# Fitting a minibinder to a folate-pathway kinase

A tryptophan on a loop, with a histidine and a glycine for neighbors, was the most distinctive residue of this site. It belonged to the target, 2-amino-4-hydroxy-6-hydroxymethyldihydropteridine pyrophosphokinase from Gammaproteobacteria, an enzyme of folate synthesis. Every structure here was computed, and every verdict came from a predicted interface score, with no affinity ever measured.

Target sequence: MNQALVGLGSNVEAPLTQLADAYRRLSADPNITVETASSVYLSAPHGPKNQPDFYNAAISLHTTMPPEQLLKTLLSTETKMGRKRARHWGERCIDLDLLTYDRLEIASPDLVLPHPRAHQRRFVLDPLIELLGEDYLLPGTGTLQSLQAQCASQAIRVLCDFPR

Starting binder, 83 residues: SVIARTRKNIAKVKDLIARLEKRGYPEPKKVFEDRLKEYEGFFERLKAGELSQNEKYDMMFVDRKLVHDANESEELLEEEERQ

Here is the predicted structure of the unmutated complex.
Amino acid sequence: MNQALVGLGSNVEAPLTQLADAYRRLSADPNITVETASSVYLSAPHGPKNQPDFYNAAISLHTTMPPEQLLKTLLSTETKMGRKRARHWGERCIDLDLLTYDRLEIASPDLVLPHPRAHQRRFVLDPLIELLGEDYLLPGTGTLQSLQAQCASQAIRVLCDFPR
Amino acid sequence: SVIARTRKNIAKVKDLIARLEKRGYPEPKKVFEDRLKEYEGFFERLKAGELSQNEKYDMMFVDRKLVHDANESEELLEEEERQ
């Protein structure tokens, strides 16, 4: 069994419902066992224009799938949640990011692990600290605490428990 | 190569857009046109040597989702044709 950390994000209408649906779908996959979920965090957008706040969380799961197959499963889950049809594609309602797979460091055209932006994003680091603790070493980068300190200017707060 | 693979992916998405236009599906056609425009923007900058490493990662994520979604849209069109 291999451990993976997955980031979840939604900023569409009813984002807590989207997070709960993603959790339920991943939990229903016979090749996935979800271990824990973080609280939901709310991050204020930064930049030249206002954007909707993002609802972010992380989950820890175990899987028998290799990392490329798990990534494909996450992409398929995003599409299925969007209720895509031949005549209707619509907006994406959930982002599912593969953050880590065991202690692997991969740098290929199709897959980079750990996620190459995770160490720069408080909305990833804060949920991971909740799940793993401040001293956890993100492969190839540093402790979650040290990485979070480099992102201290990014506004974030705990919103609520993960919706189940 | 990355350049050759990107050209192939752009052609694939252009073909999907043409199929959606032929079927009279303007909403998904617009969605893929907008996403292709973003992807082509990354590609032009890649060819010009203008992408930072972080932006190359951003392009990788755009590529991944666009190709996956294009394949899914093609499957949905084919399923509809079988009915």

That tryptophan was the target's W89. The binder's second helix and the loop before it lay against W89 and its neighbors. Its third helix ran from there past the target's helical L75 and T79 to V112, P116 and R117. A script chose the edits, and each mutant was made from and compared with the best design so far, the incumbent.

## 1. Positions 35, 57 and 63

The first mutant carried R to M at position 35, Y to D at position 57 and D to K at position 63. It was far inferior by the score, and no reliable pose emerged.

The binder's R35 had sat near the like-charged target R92, its Y57 had rested on target V112 and P116, and its D63 had no steady partner. Removing a possible repulsion was evidently not enough, though the loss could not be assigned to one edit.

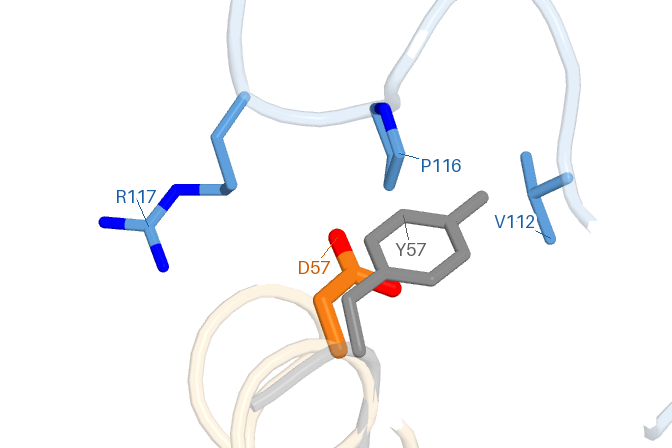
Y to D at position 57, overlaid on the incumbent's pose near target V112, P116 and R117, with the old side chain gray, the new one orange and target residues blue. Throughout, dashed lines are the polar contacts of just the one model drawn; the text counts only contacts that most of the models share.

## 2. Positions 27, 28 and 76

Next came E to A at position 27, P to R at position 28 and L to M at position 76. The predicted effect was strongly negative.

The binder's E27 had touched target H88 and hydrogen-bonded to the backbone of W89 and G90. Its P28 had leaned on target R87, and its L76 on K84 through A86. Alanine cannot make side-chain hydrogen bonds, and the new arginine would face a positive loop. Either might explain why the mutant could not be placed with confidence.

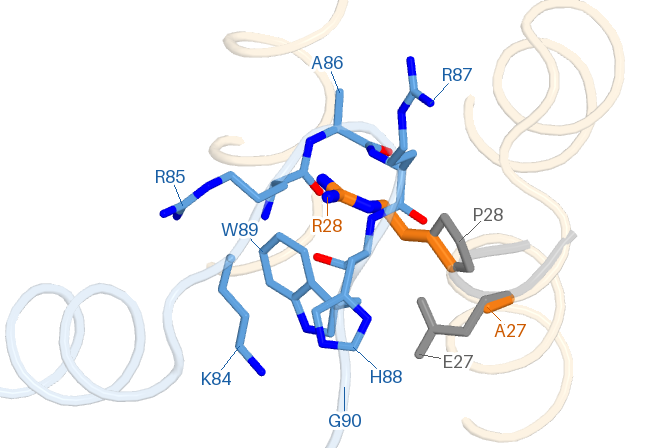
P to R at position 28 and E to A at position 27, overlaid on the incumbent's pose beside target K84 through G90.

## 3. Positions 25, 27 and 35

Y to N at position 25 and E to N at position 27 were combined with R to M at position 35. The calculation heavily disfavored this mutant and left its placement uncertain.

The binder's Y25 had covered target A86 and R87, just along the loop from where its E27 was anchored. Asparagine offers less surface than tyrosine and less reach than glutamate, so the hold on this loop may have loosened.

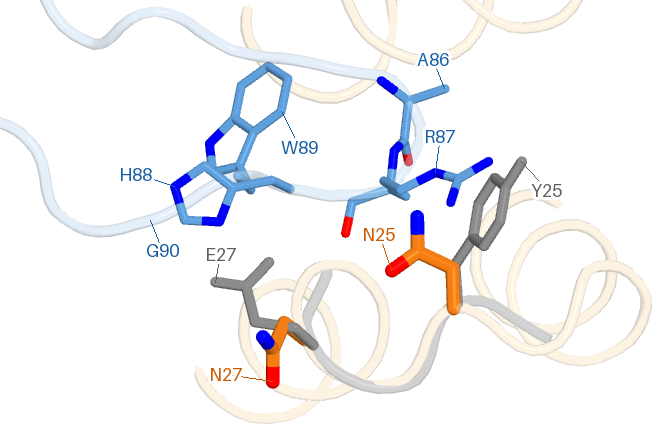
E to N at position 27 and Y to N at position 25, overlaid on the incumbent's pose beside target A86 through G90.

## 4. Positions 5, 68 and 77

This mutant had R to Y at position 5, H to Y at position 68 and L to Y at position 77. It was expected to be a much weaker binder.

The binder's R5 had formed a salt bridge with target D110, which tyrosine cannot do. Its H68 had lain on target L75 and S76, hydrogen-bonding to T79 and the L75 backbone, while its L77 only grazed A86. With no trustworthy pose, the tyrosines could not be judged separately.

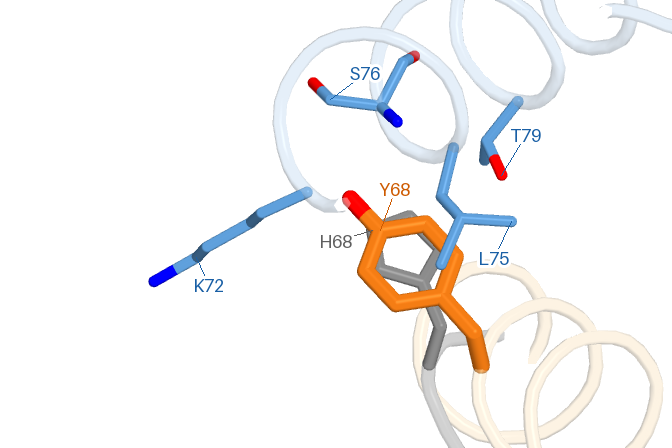
H to Y at position 68, with target K72, L75, S76 and T79.

## 5. Positions 25 and 69

With Y to V at position 25 and D to I at position 69, predicted affinity was far lower, and no clear arrangement was found.

The binder's D69 had hydrogen-bonded to target T79, touched W89 and paired with R92. Isoleucine could supply neither the hydrogen bond nor the charge, a plausible cost. The binder also gave up its Y25 ring, however, so the cause stayed open.

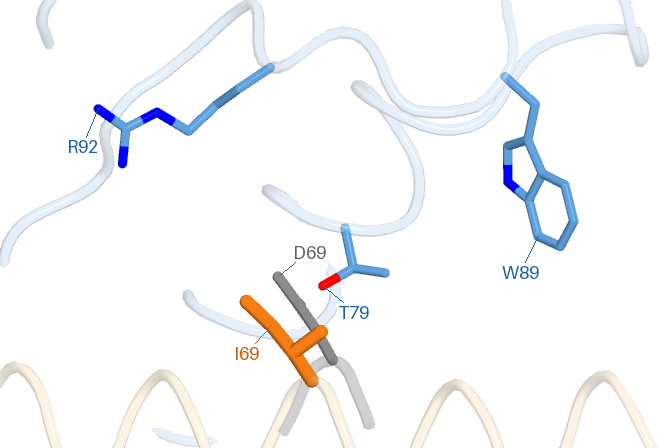
D to I at position 69, with target T79, W89 and R92.

## 6. Positions 57 and 60

Y to D at position 57 was paired with M to F at position 60. The mutant was plainly inferior by the score.

The binder's D57 kept target P116 and reached R117, but left V112. Its F60 touched target V112, as methionine had, and spread onto P109 and D110. Elsewhere, binder L20 and P28 met target W89, while binder Y25 left A86 and R87 and binder E27 lost its bond to the W89 backbone. The losses may have outweighed the gains, but the contacts did not settle it.

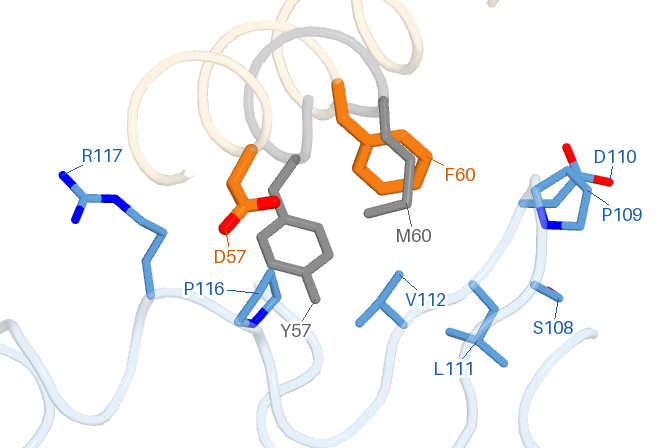
M to F at position 60 and Y to D at position 57, with target S108 through V112, P116 and R117.

## 7. Positions 64 and 72

R to A at position 64 came with E to L at position 72. The calculation strongly disfavored the pair and gave no dependable pose.

The binder's R64 had lain across target L71 and L75 and hydrogen-bonded to the D110 backbone. Arginine suits such a spot, with a long greasy stem and a polar tip, and alanine has neither. Binder E72, which had touched target T79 and W89, may also have mattered.

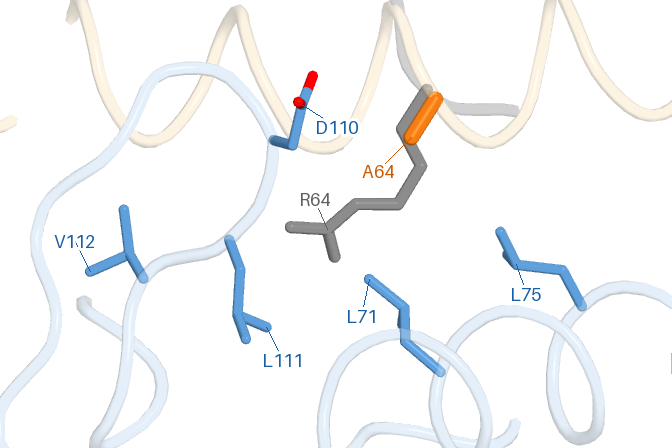
R to A at position 64, with target L71, L75 and D110 through V112.

## 8. Positions 25, 28 and 80

The edits were Y to A at position 25, P to N at position 28 and E to Q at position 80. Their predicted effect was sharply negative.

The binder's Y25 and P28 had both rested on target R87, whereas its E80 only brushed A86. Losing both rings perhaps left too little surface against the loop, though the mutant had no credible pose in which to check.

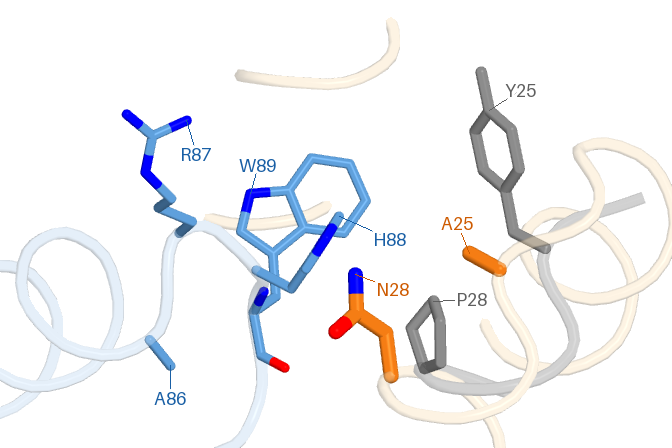
P to N at position 28 and Y to A at position 25, with target A86 through W89.

## 9. Positions 25, 54 and 64

This mutant combined Y to I at position 25, N to D at position 54 and R to Y at position 64. Predicted affinity fell a long way, and the docking became uncertain.

The binder's N54 had touched target R117, so aspartate looked chemically reasonable there. Any benefit may have been swamped by losing the binder's Y25 ring, or by a rigid tyrosine failing to follow its R64 to the target's D110 backbone.

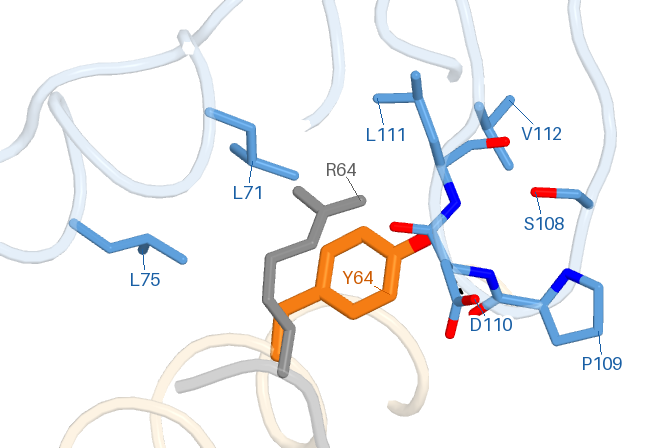
R to Y at position 64, with target L71, L75 and S108 through V112.

## 10. Positions 63 and 68

D to K at position 63 was joined by H to F at position 68. The calculation clearly favored this mutant, and it became the incumbent.

The binder's K63 formed a salt bridge with target D110, while the bridge from binder R5 disappeared. Its F68 gave up histidine's hydrogen bonds but stayed on target L75 and S76, suggesting that a nonpolar ring sufficed there. Binder L20 and Y25 also gained contact with target W89. Neither edit was tested alone, so the credit belonged to the pair.

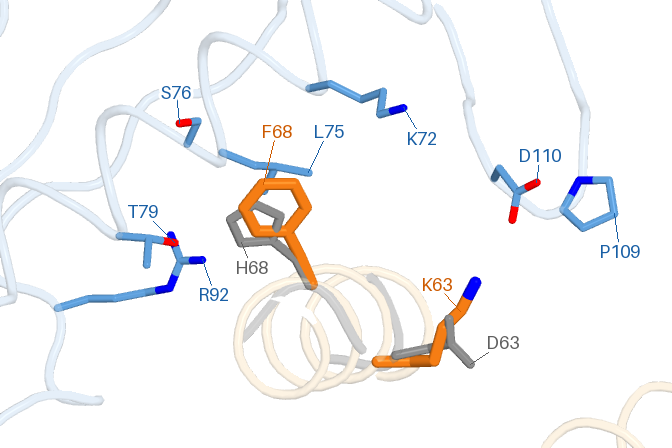
H to F at position 68 and D to K at position 63, with target residues including L75, S76, T79 and D110.

## 11. Positions 57 and 76

The new incumbent received Y to D at position 57 and L to A at position 76. The result was expected to bind far more weakly.

The binder's D57 retained target P116 but lost V112. Its L76 had been nestled against target R83 and W89, whereas alanine only grazed R87. Binder K63 gained a hydrogen bond to the target's P109 backbone, but that apparently could not offset shrinking two side chains.

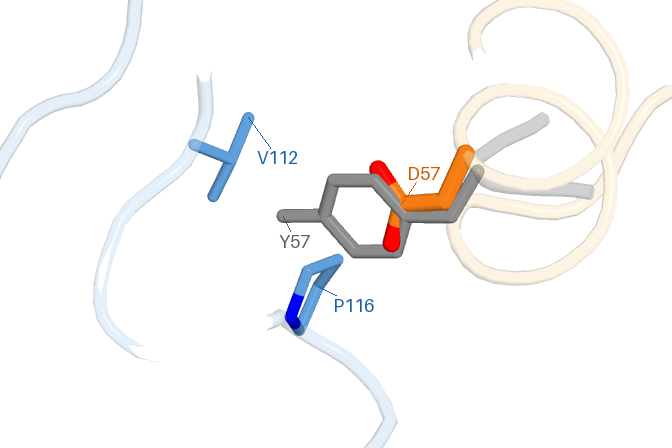
Y to D at position 57, with target V112 and P116.

## 12. Positions 25, 61 and 65

Y to L at position 25, F to V at position 61 and K to L at position 65 together gave a mutant far inferior by the score, with no convincing pose.

The binder's K65 had formed salt bridges with target E78 and D95, which leucine cannot replace. Its F61 had covered target H115 and P116, and its Y25 had covered R87 and W89. Lost charge pairing was a plausible cause, but so was lost surface.

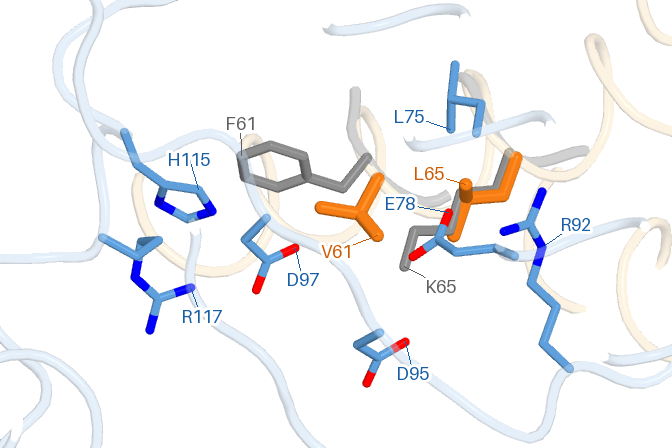
K to L at position 65 and F to V at position 61, overlaid on the incumbent's pose with target residues including E78, D95, D97 and H115.

## 13. Positions 54, 64 and 72

Here N to S at position 54 accompanied R to M at position 64 and E to I at position 72. Predicted affinity was much lower.

The binder's S54 preserved the contacts with target R117 and Q120, and its I72 still touched T79. Its M64 still lay on target L71 and L75, but the hydrogen bond to the D110 backbone was gone. This suggested that arginine's tip mattered, although the edit was not isolated.

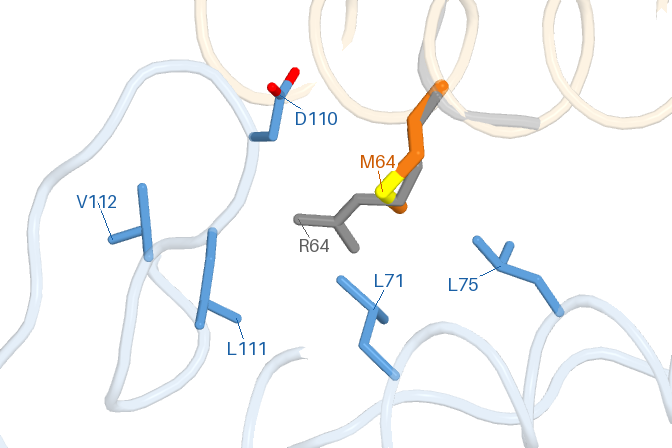
R to M at position 64, with target L71, L75 and D110 through V112.

## 14. Positions 27 and 64

The mutant with E to T at position 27 and R to D at position 64 was heavily disfavored by the calculation.

The binder's T27 still touched target H88, but lost glutamate's hydrogen bond to it and the salt bridge with R85. Its D64 abandoned target L71 and L75 and put a negative charge near D110. Trading a hydrogen bond for a likely repulsion probably contributed.

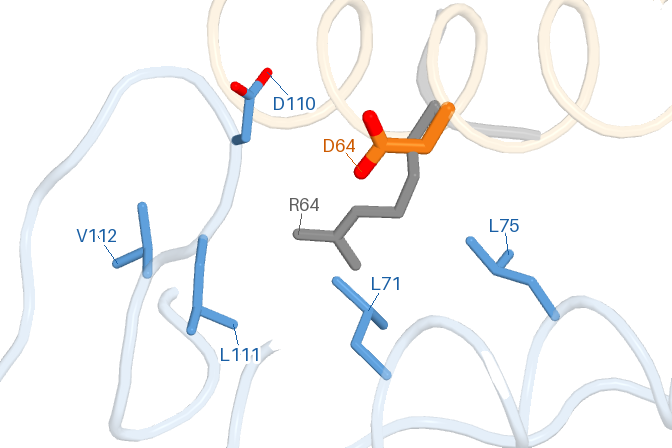
R to D at position 64, with target L71, L75 and D110 through V112.

## 15. Positions 57, 60 and 61

Y to D at position 57 and M to F at position 60 returned, now with F to L at position 61. The predicted effect was plainly positive, and this mutant became the incumbent.

The binder's F60 spread over target D110, L111 and V112, perhaps compensating as its D57 withdrew from V112. Its L61 kept target H115 and P116. Binder K63 exchanged its salt bridge for a hydrogen bond to the target's P109 backbone, and binder K65 met target L75 as R64 left it. The edits at 57 and 60 had been disfavored in mutant 6, so the leucine, the inherited K63 and F68, or both may have made the difference.

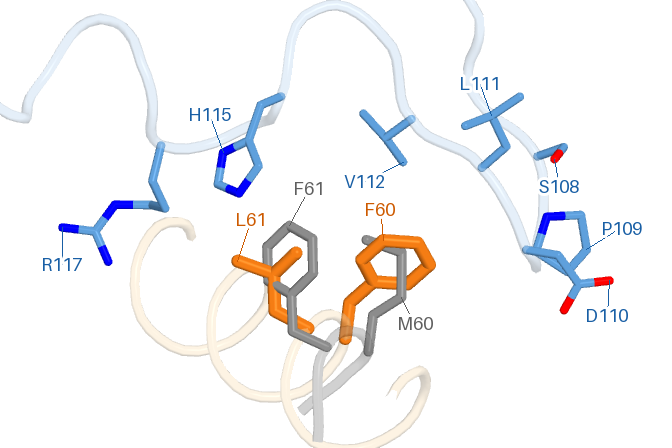
M to F at position 60 and F to L at position 61, with target S108 through V112, H115 and R117.

## What the predictions favored

Mutant 15 was the best overall, far superior to the start by the score and with a confidently predicted interface. It carried D57, F60, L61, K63 and F68 as its changed residues.

Final binder: SVIARTRKNIAKVKDLIARLEKRGYPEPKKVFEDRLKEYEGFFERLKAGELSQNEKDDMFLVKRKLVFDANESEELLEEEERQ

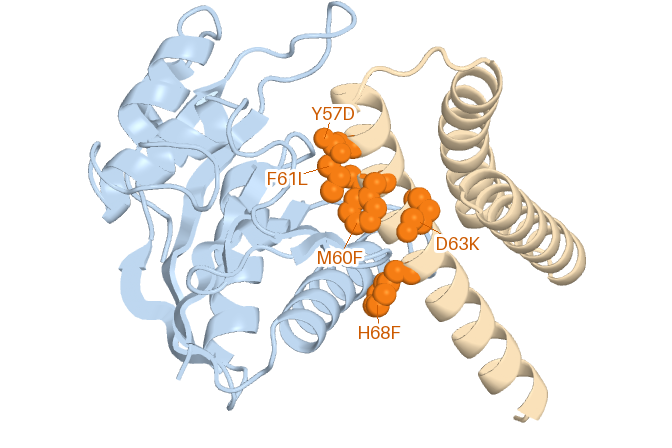
The final complex, with the target pale blue, the binder pale orange and side chains that differ from the start as orange spheres.

The binder's third helix carried most of the interface. The predictions favored nonpolar side chains there: F60 over target V112, L61 on H115 and P116, F68 on L75 and S76, and L76 on W89. Binder F32 also met that tryptophan, and binder Y25 lay on neighboring H88.

Among these, the favored design placed well-matched polar groups. Binder K63 and R64 reached the target backbone at P109 and D110, and binder K65 paired with target E78, D95 and D97. Binder D58 and D69 answered target R117 and R92.

The changes to avoid were replacing the binder's R64 or Y25, shortening its E27 or L76, and removing the charge from its K65 or D69. Each warning came from combined edits, so each remained an inference. Aspartate at binder position 57 was favored only alongside F60, L61, K63 and F68.